The target is cytosine deaminase: MDSSAQPIRRIASNLLWTPGGIVRNPLLTLAPDGWVVAVGSCSDPDRLAATEFYAGLLVPDFPADYRTAFERLCRDSATPLPELLAQTVTPGGVLVVISGLDYESMRLTSRSQIRRL

The starting binder is a nanobody, numbered sequentially along its chain: EVQLVESGGGVVQPGGSLRLSCAASGFTLSDYAMYWYRQAAGIERELIASIFRDGSTNYADSVKGRFTISRDNSENTMYLQMNSLRAEDTGLYYCVKLLFSARVIEVDEEFLHWGQGTLVTVSS

The two are predicted to dock like this:
């Protein structure tokens, strides 16, 4: 019934894209308003309690119209996704996870999917 | 390309004041959390002041009440006003940018972009 307050969320994944490179085993904490308020890597199993895990690549600052942006990215499966993301992200965007990549080449595939977190 | 250029460091006597500047290029400074860190010889880097996208600030207890972080968005520049300086404030002062837009106080160094630093020496 009442969904006006969002709980604090802890989000884990395999990979996080940043402008400085890919970070493994990221752990992000989101405030009730959706802002990322802590970022690190998880090395302590006890810190995983009440943590949502999403397999794939986390991308902060993704365009708010993420399905349209993702469809555009999917038209270029030849360029490594990190290069595409450097020209796609925008400050104040949303957190997404992109799955179904070719992780050896870091390229989108026909199986790739996006989820807004 | 992201660049952070600190200036304003120097030699000052205890009780004195300095104002550090960080000129940013390659990004809009107000879109990101920005920080001042300092490092004394032989000690790990210390986060001393933060300014977030919404303009809110946070300070380490060691500098609270003496230092003020601010920014001038029209000049794409961040500042650190340092008053009532003490010998223990001596160190290399870094302007630091969070790599993505967030409001983060607890952050590993791998998520930060660092300036080159400007030296502050407080000596009598």
């Amino acid at each position: 019934m009442d969904s006006s307050a969002q709980p604090i969320r802890r989000i884990a994944s395999n990979l996080l894209w940043t402008p400085g490179g890919i970070v493994r085993n990221p752990l992000l904490t989101l405030a009730p308003d959706g802002w990322v308020v802590a970022v690190g890597s998880c090395s302590d199993p006890d810190r995983l309690a009440a943590t949502e895990f999403y397999a794939g690549l986390l991308v902060p600052d993704f365009p708010a119209d993420y399905r349209t942006a993702f469809e555009r990215l999917c038209r270029d499966s030849a360029t490594p996704l990190p290069e595409l993301l450097a020209q796609t992200v925008t400050p104040g965007g949303v957190l997404v996870v992109i799955s179904g990549l070719d992780y050896e080449s870091m390229r989108l595939t026909s199986r790739s999917q996006i989820r807004r977190l | 390309e992201v660049q952070l250029v600190e200036s304003g460091g120097g030699v000052v006597q205890p009780g004195g004041s300095l104002r550090l500047s960080c000129a940013a290029s390659g990004f809009t400074l107000s879109d990101y959390a920005m920080y001042w860190y300092r490092q004394a010889a032989g000690i790990e880097r210390e986060l001393i002041a933060s300014i977030f996208r919404d303009g809110s600030t946070n300070y380490a207890d060691s500098v609270k009440g003496r230092f003020t972080i601010s920014r001038d968005n029209s000049e794409n520049t961040m500042y650190l006003q340092m008053n009532s300086l003490r010998a223990e404030d001596t160190g290399l002062y870094y302007c630091v940018k969070l790599l993505f837009s967030a409001r983060v106080i607890e952050v590993d160094e791998e998520f930060l972009h660092w300036g080159q630093g400007t030296l502050v020496t407080v000596s009598s």

All structures and binding effects here are computed rather than measured, so they may be mistaken.

## Variant 1

Problem: What happens when the binder takes Y32→N in CDR1, with S101→R and V104→L in CDR3?

Solution: The variant scores far below its parent, the starting design, and has no reliable bound pose. In the parent, binder Y32 rests on target P91, S101 hydrogen-bonds to target D61 and the G92 backbone, and V104 lies along target V36 to V39. Arginine may be too long to replace serine's close-range bonds, but any of the three substitutions could be responsible.

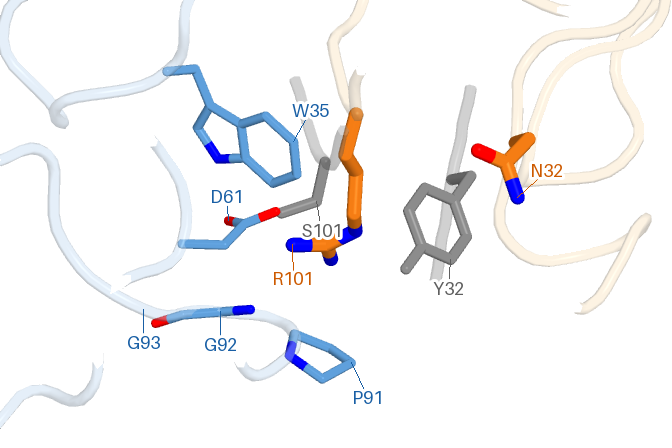
S101→R and Y32→N near target W35, D61, P91 and G92, with old side chains in gray, new ones in orange and target residues in blue. Throughout, dashed lines are the polar contacts of just the one model drawn; a bond that most other predictions lack is treated as absent in the text.

## Variant 2

Problem: How does the CDR3 pair F100→V and D108→Y fare?

Solution: It brings a large predicted loss, and the binder cannot be placed with confidence. The parent's F100 ring sits against target T18, V39 and P60, while its D108 only grazes target V39 to S41. Valine probably covers less of that mostly nonpolar patch, though the bulky new tyrosine may also interfere.

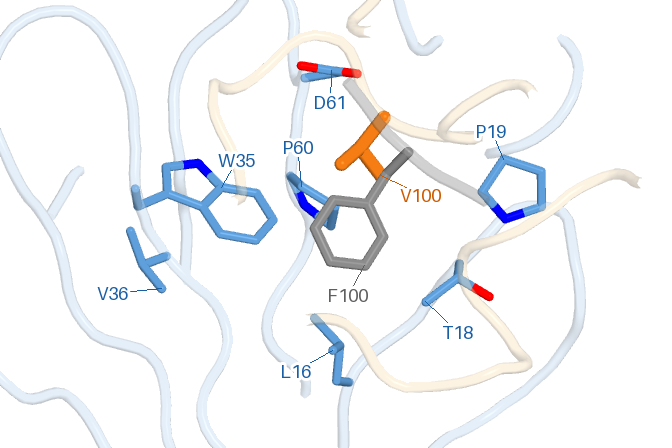
F100→V among target residues including L16, T18, V36 and P60.

## Variant 3

Problem: What does a larger CDR1 ring, Y32→W, do on its own?

Solution: This variant outperforms the parent in silico and takes its place. Tryptophan rests on target P91 as tyrosine does, and its broader face may suit the proline ring better. The effect could also be indirect: binder R53 leaves target W35 to lie against P91 and hydrogen-bond to its backbone. Binder V104, meanwhile, loses its contact with target V39.

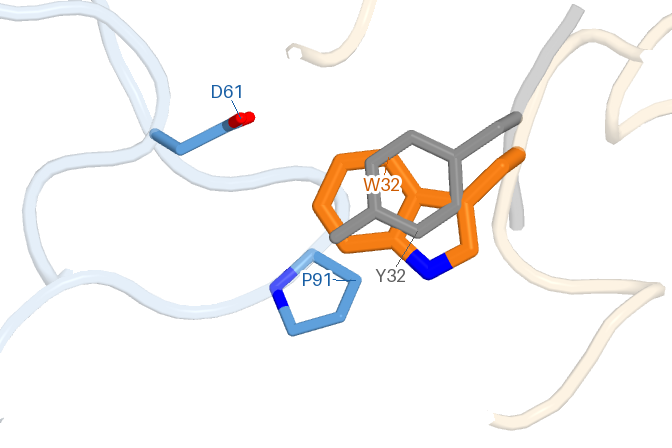
Y32→W beside target D61 and P91.

## Variant 4

Problem: What if W32→Y restores the tyrosine while D108→E lengthens an acidic side chain in CDR3?

Solution: The pair scores below the parent, so W32 stays. Tyrosine still meets target P91, but binder R53 loses its hold on that proline. Binder E108 brushes target G40 and S41, and binder F111 gains contact with G40. The result fits a preference for tryptophan at 32, although the glutamate's share is unknown.

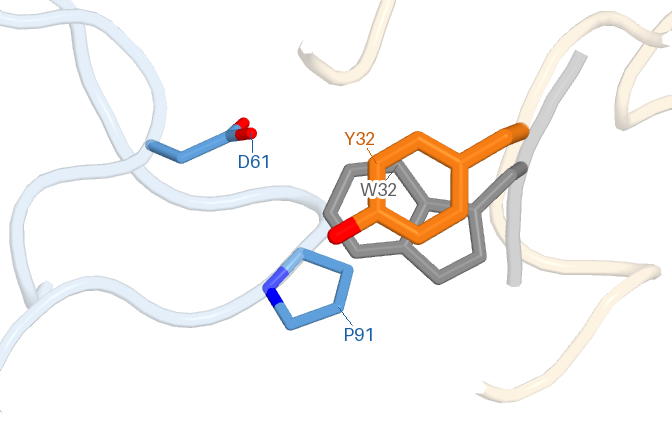
W32→Y next to target D61 and P91.

## Variant 5

Problem: How does CDR3 respond to V104→F alone?

Solution: The predicted loss is large, and no dependable pose emerges. Binder V104 fits against target V36, V37 and A38. Phenylalanine is also hydrophobic, so the likely trouble is size and shape: a rigid ring may not fit where a compact, branched side chain does.

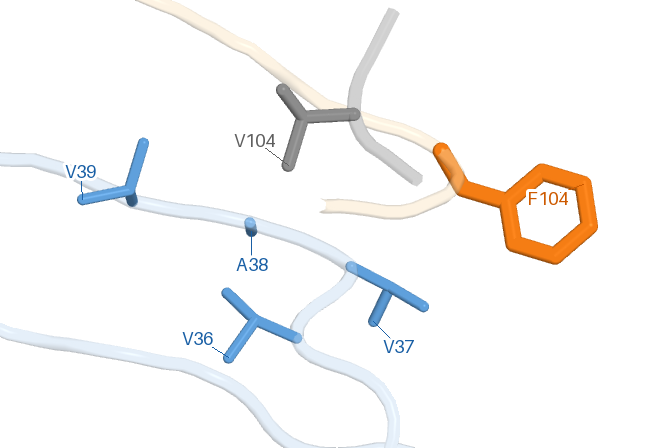
V104→F laid onto the parent's pose, with target V36, V37, A38 and V39.

## Variant 6

Problem: What comes of exchanging a CDR3 ring for an aliphatic side chain with F111→L?

Solution: The variant scores about level with the parent, which keeps F111. Phenylalanine reaches target L16, T18, V23 and V39, whereas leucine retains only V39. The contacts do not explain the tie; perhaps some hydrophobic cover at V39 is enough.

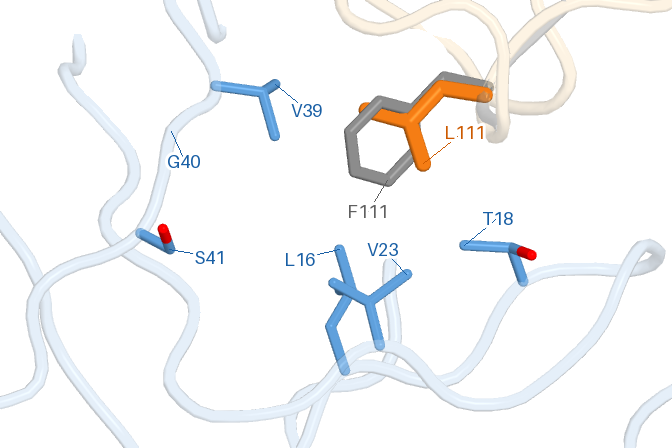
F111→L with target residues including L16, T18, V23 and V39.

## Variant 7

Problem: Where do S101→T, V107→I and E110→P, all in CDR3, leave the design?

Solution: They leave it scoring far below the parent. Binder T101 keeps serine's hydrogen bonds to target D61 and G92 and adds packing against D61 and P91. Binder I107, like valine, only skims target V39. Binder P110 largely gives up glutamate's contact with target V23, and binder R53 loses its hydrogen bond to P91.

These modest shifts hardly account for so large a drop. Proline may strain the loop, or threonine's extra methyl may crowd its site.

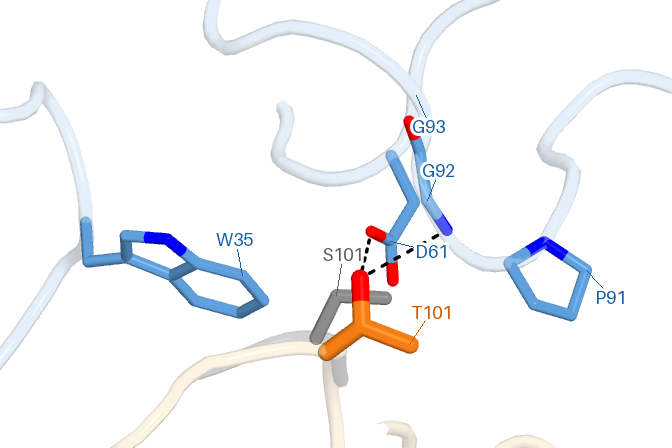
S101→T near target W35, D61, P91 and G92.

## Variant 8

Problem: What is the effect of three aliphatic substitutions, W32→L in CDR1 with F100→I and E110→V in CDR3?

Solution: The combination underperforms the parent in silico. Binder L32 no longer holds target P91, and I100 keeps target T18 and P60 but misses V39. Binder V110 still meets target V23. The lost reach of the two aromatic rings is a plausible cause, though neither is tested alone here.

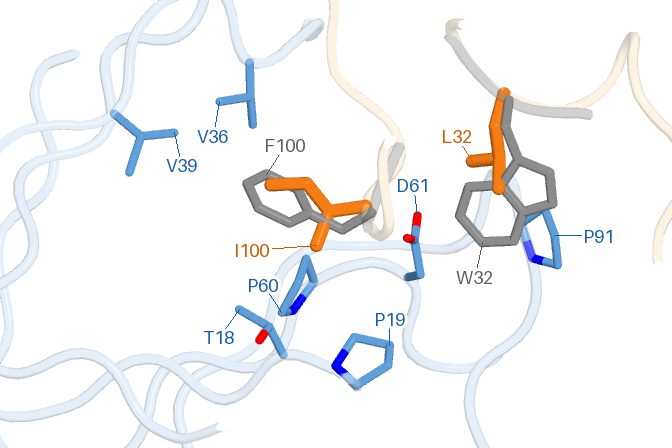
F100→I and W32→L with target residues including T18, V39, P60 and P91.

## Variant 9

Problem: What follows when R53→T removes a charge from CDR2 and E110→K reverses one in CDR3?

Solution: The result is a predicted gain, and both substitutions join W32 in the new parent. Binder T53 gives up arginine's packing and hydrogen bond at target P91 and only brushes W35, so those arginine contacts appear dispensable. Binder K110 lies against target V23 as glutamate does. The contacts offer no clear reason for the gain, and neither substitution can claim it alone.

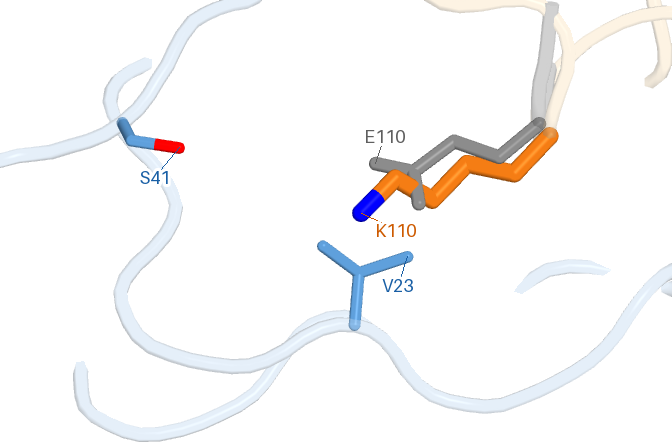
E110→K beside target V23 and S41.

## Variant 10

Problem: How do the neighboring CDR3 substitutions A102→Y and R103→I perform?

Solution: They underperform heavily in silico, with no trustworthy pose. In the parent, A102 sits against target V36. Binder R103 forms a salt bridge with target D33, lies on W35 and shares a backbone hydrogen bond with V36. Isoleucine cannot supply the charge, and tyrosine may overfill the alanine's space; either could unseat this stretch of loop.

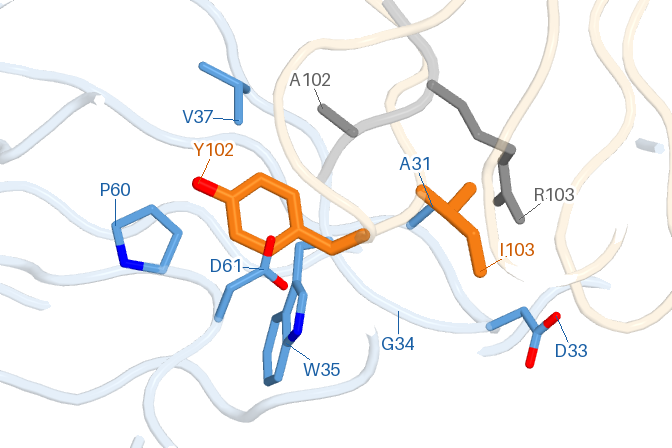
A102→Y and R103→I near target D33, W35, V37 and P60.

## Variant 11

Problem: What about D31→Y in CDR1, together with L99→T and R103→Y in CDR3?

Solution: This variant scores far below the parent, and its placement is uncertain. The parent's D31 contacts target P91, and its L99 contacts target P19. Tyrosine at binder position 103 could in principle stack on target W35, but it cannot form the salt bridge to D33. That is one possible cause among three substitutions.

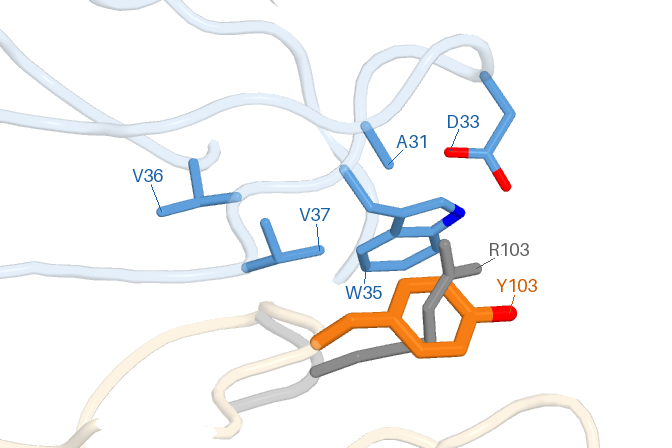
R103→Y with target D33, W35, V36 and V37.

## Variant 12

Problem: How does a hydrophobic reshuffle of CDR1 and CDR3, with W32→F, F100→M and V104→F, turn out?

Solution: It produces a large predicted loss and no convincing complex. The substitutions shrink the ring facing target P91, put a flexible chain where a ring meets target T18, V39 and P60, and enlarge the residue beside target V36 to A38. V104→F does similar damage alone in variant 5, so this says little about the other two.

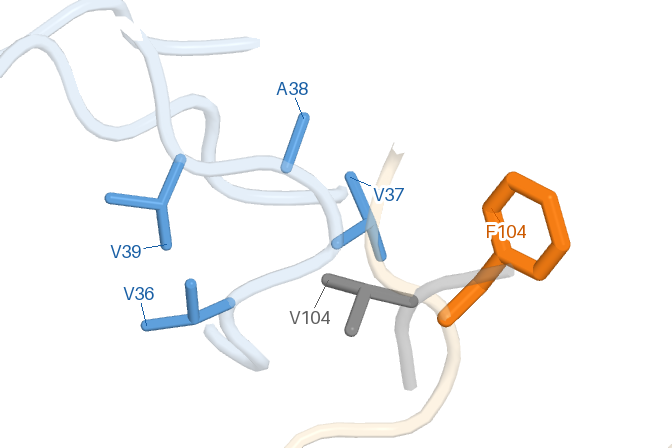
V104→F alongside target V36, V37, A38 and V39.

## Variant 13

Problem: What do F100→E, S101→M and R103→L do to CDR3?

Solution: In silico, the variant underperforms by a wide margin, and its pose is unresolved. Glutamate brings a charge to where binder F100 meets target T18, V39 and P60. Methionine lacks the hydroxyl of binder S101, which bonds to target D61 and G92 and, in this parent, also touches W35. Leucine cannot pair with target D33. Each is a plausible chemical mismatch, but their effects cannot be separated.

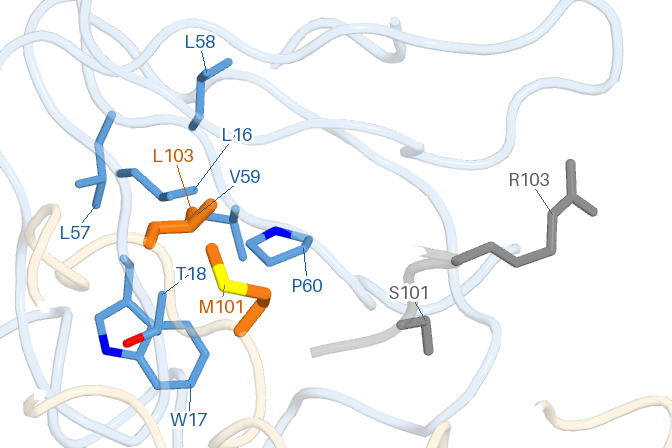
S101→M and R103→L laid onto the parent's pose, with target residues including L16, W17, T18 and P60.

## Variant 14

Problem: How does the binder fare with D31→S in CDR1, plus R103→S and F111→K in CDR3?

Solution: It scores far below the parent, without a credible pose. The parent's D31 touches target P91, and its R103 spans target D33 and W35, a reach that serine lacks. Lysine puts a charge where binder F111 covers target L16, T18, V23 and V39. Leucine's tolerance at 111 need not extend to lysine, though the missing arginine is just as suspect.

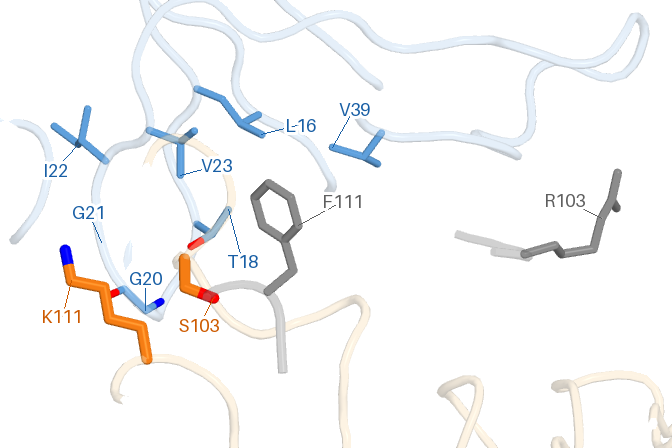
R103→S and F111→K laid onto the parent's pose, with target residues including L16, T18, V23 and V39.

## Variant 15

Problem: What does the single CDR3 substitution D108→S change?

Solution: It gives a predicted loss, and the parent stands. Neither aspartate nor serine keeps a steady contact with the target, so the interface does not explain the result. An effect on loop shape or overall charge is possible.

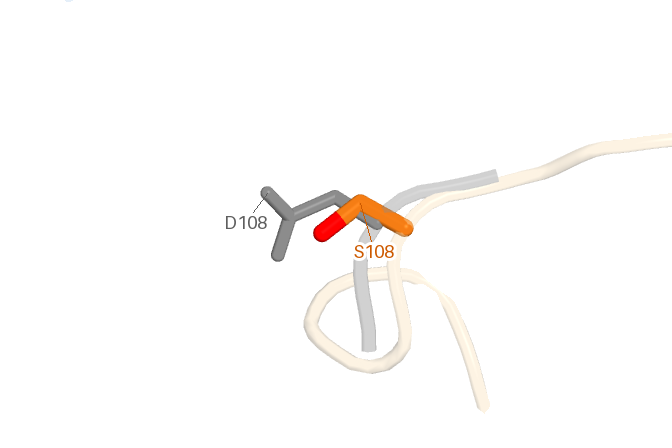
D108→S, with no target residue near enough to draw.

## Variant 16

Problem: What happens when D108→S comes with E106→G and K110→D in the same loop?

Solution: The trio scores above the parent, and all three are carried forward. Binder positions 106 and 108 make no lasting target contact before or after. Binder D110 only grazes target T18 and V23, where lysine rests firmly on V23.

The contacts leave the gain unexplained. Glycine may let the loop relax, or the new aspartate may offset the charge removed nearby. Either way, a substitution that scores poorly alone can belong to a combination that scores well.

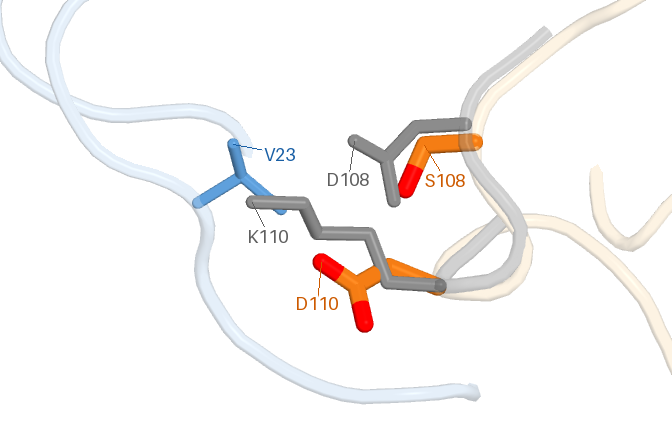
K110→D and D108→S with target V23.

## Variant 17

Problem: What results from combining F100→V, R103→Y and F111→S in CDR3?

Solution: A large predicted loss follows, with no well-defined pose. The parent's F100 and F111 together cover target L16, T18, V23, V39 and P60, and both replacements are much smaller. Tyrosine also removes the charge that pairs with target D33. Losing nonpolar cover and the salt bridge together is probably too much, though no single cause is isolated.

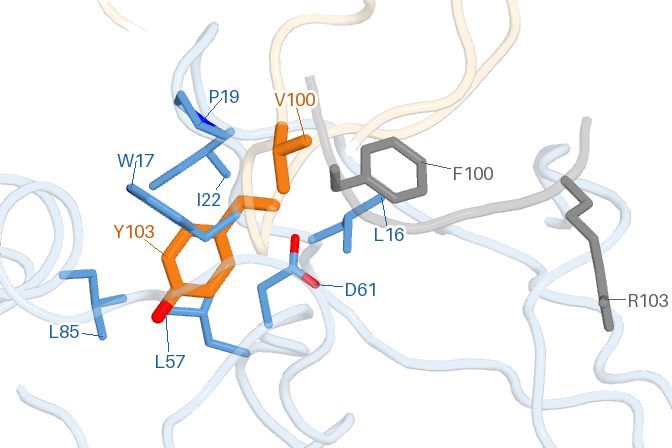
F100→V and R103→Y laid onto the parent's pose, with target residues including L16, W17, P19 and D61.

## Variant 18

Problem: What is the effect of trimming a side chain near the start of CDR3 with L99→A?

Solution: The variant scores far below the parent. Binder L99 only skims target T18, P19 and G20, and alanine still brushes P19. Farther along the loop, however, binder V104 loses its contact with target V36. This suggests that leucine helps hold CDR3 in shape, a role its light target contacts would not reveal.

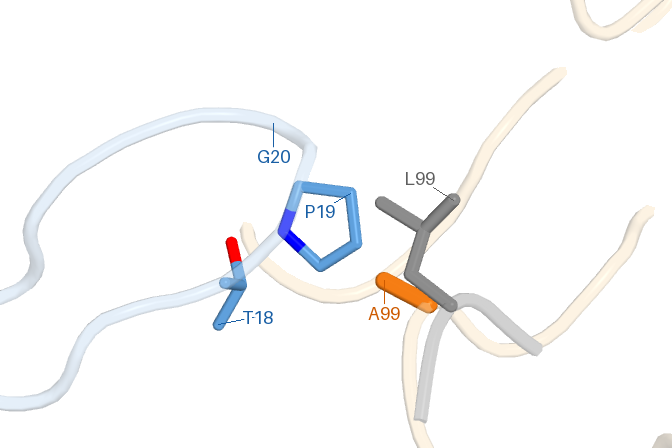
L99→A near target T18, P19 and G20.

## What this target wants

The best design is variant 16, which scores far above the start and has a confidently predicted interface. It carries Y32→W, R53→T, E106→G, D108→S and E110→D.

Its sequence: EVQLVESGGGVVQPGGSLRLSCAASGFTLSDWAMYWYRQAAGIERELIASIFTDGSTNYADSVKGRFTISRDNSENTMYLQMNSLRAEDTGLYYCVKLLFSARVIGVSEDFLHWGQGTLVTVSS

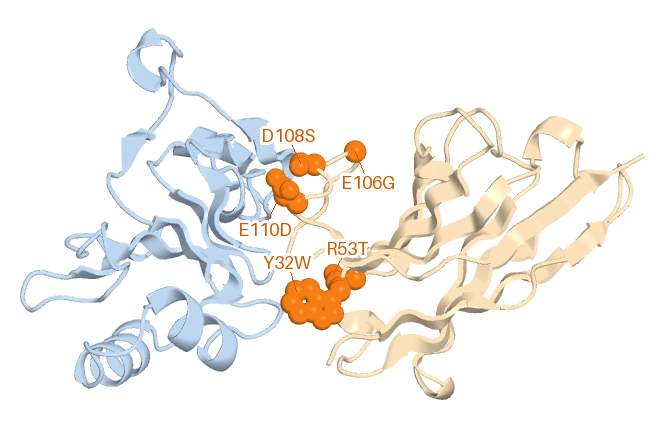
The whole final complex, with the target in pale blue, the binder in pale orange and the side chains that differ from the start as orange spheres.

The predictions favor an interface built on binder positions 100 to 104. An aromatic F100 covers target T18, V39 and P60, and a small, polar S101 hydrogen-bonds to target D61 and G92. A small A102 sits on target V36, a long, positive R103 engages target D33 and W35, and a compact V104 fits target V36 to A38. Every variant that alters this stretch scores lower, although only position 104 is tested alone.

Around that core, the predictions favor tryptophan at binder position 32, joining D31 against target P91, and a hydrophobic residue at 111, where phenylalanine and leucine score alike. They also favor keeping L99, probably for loop support. Binder positions 53, 106, 108 and 110 offer room for tuning, but their predicted gains come only in combinations and are not explained by new contacts.

The clearest things to avoid are a bulky ring at 104 and trimming 99 to alanine. With less certainty, the predictions also argue against losing the ring at 100, enlarging 101 or 102, and removing the positive charge at 103.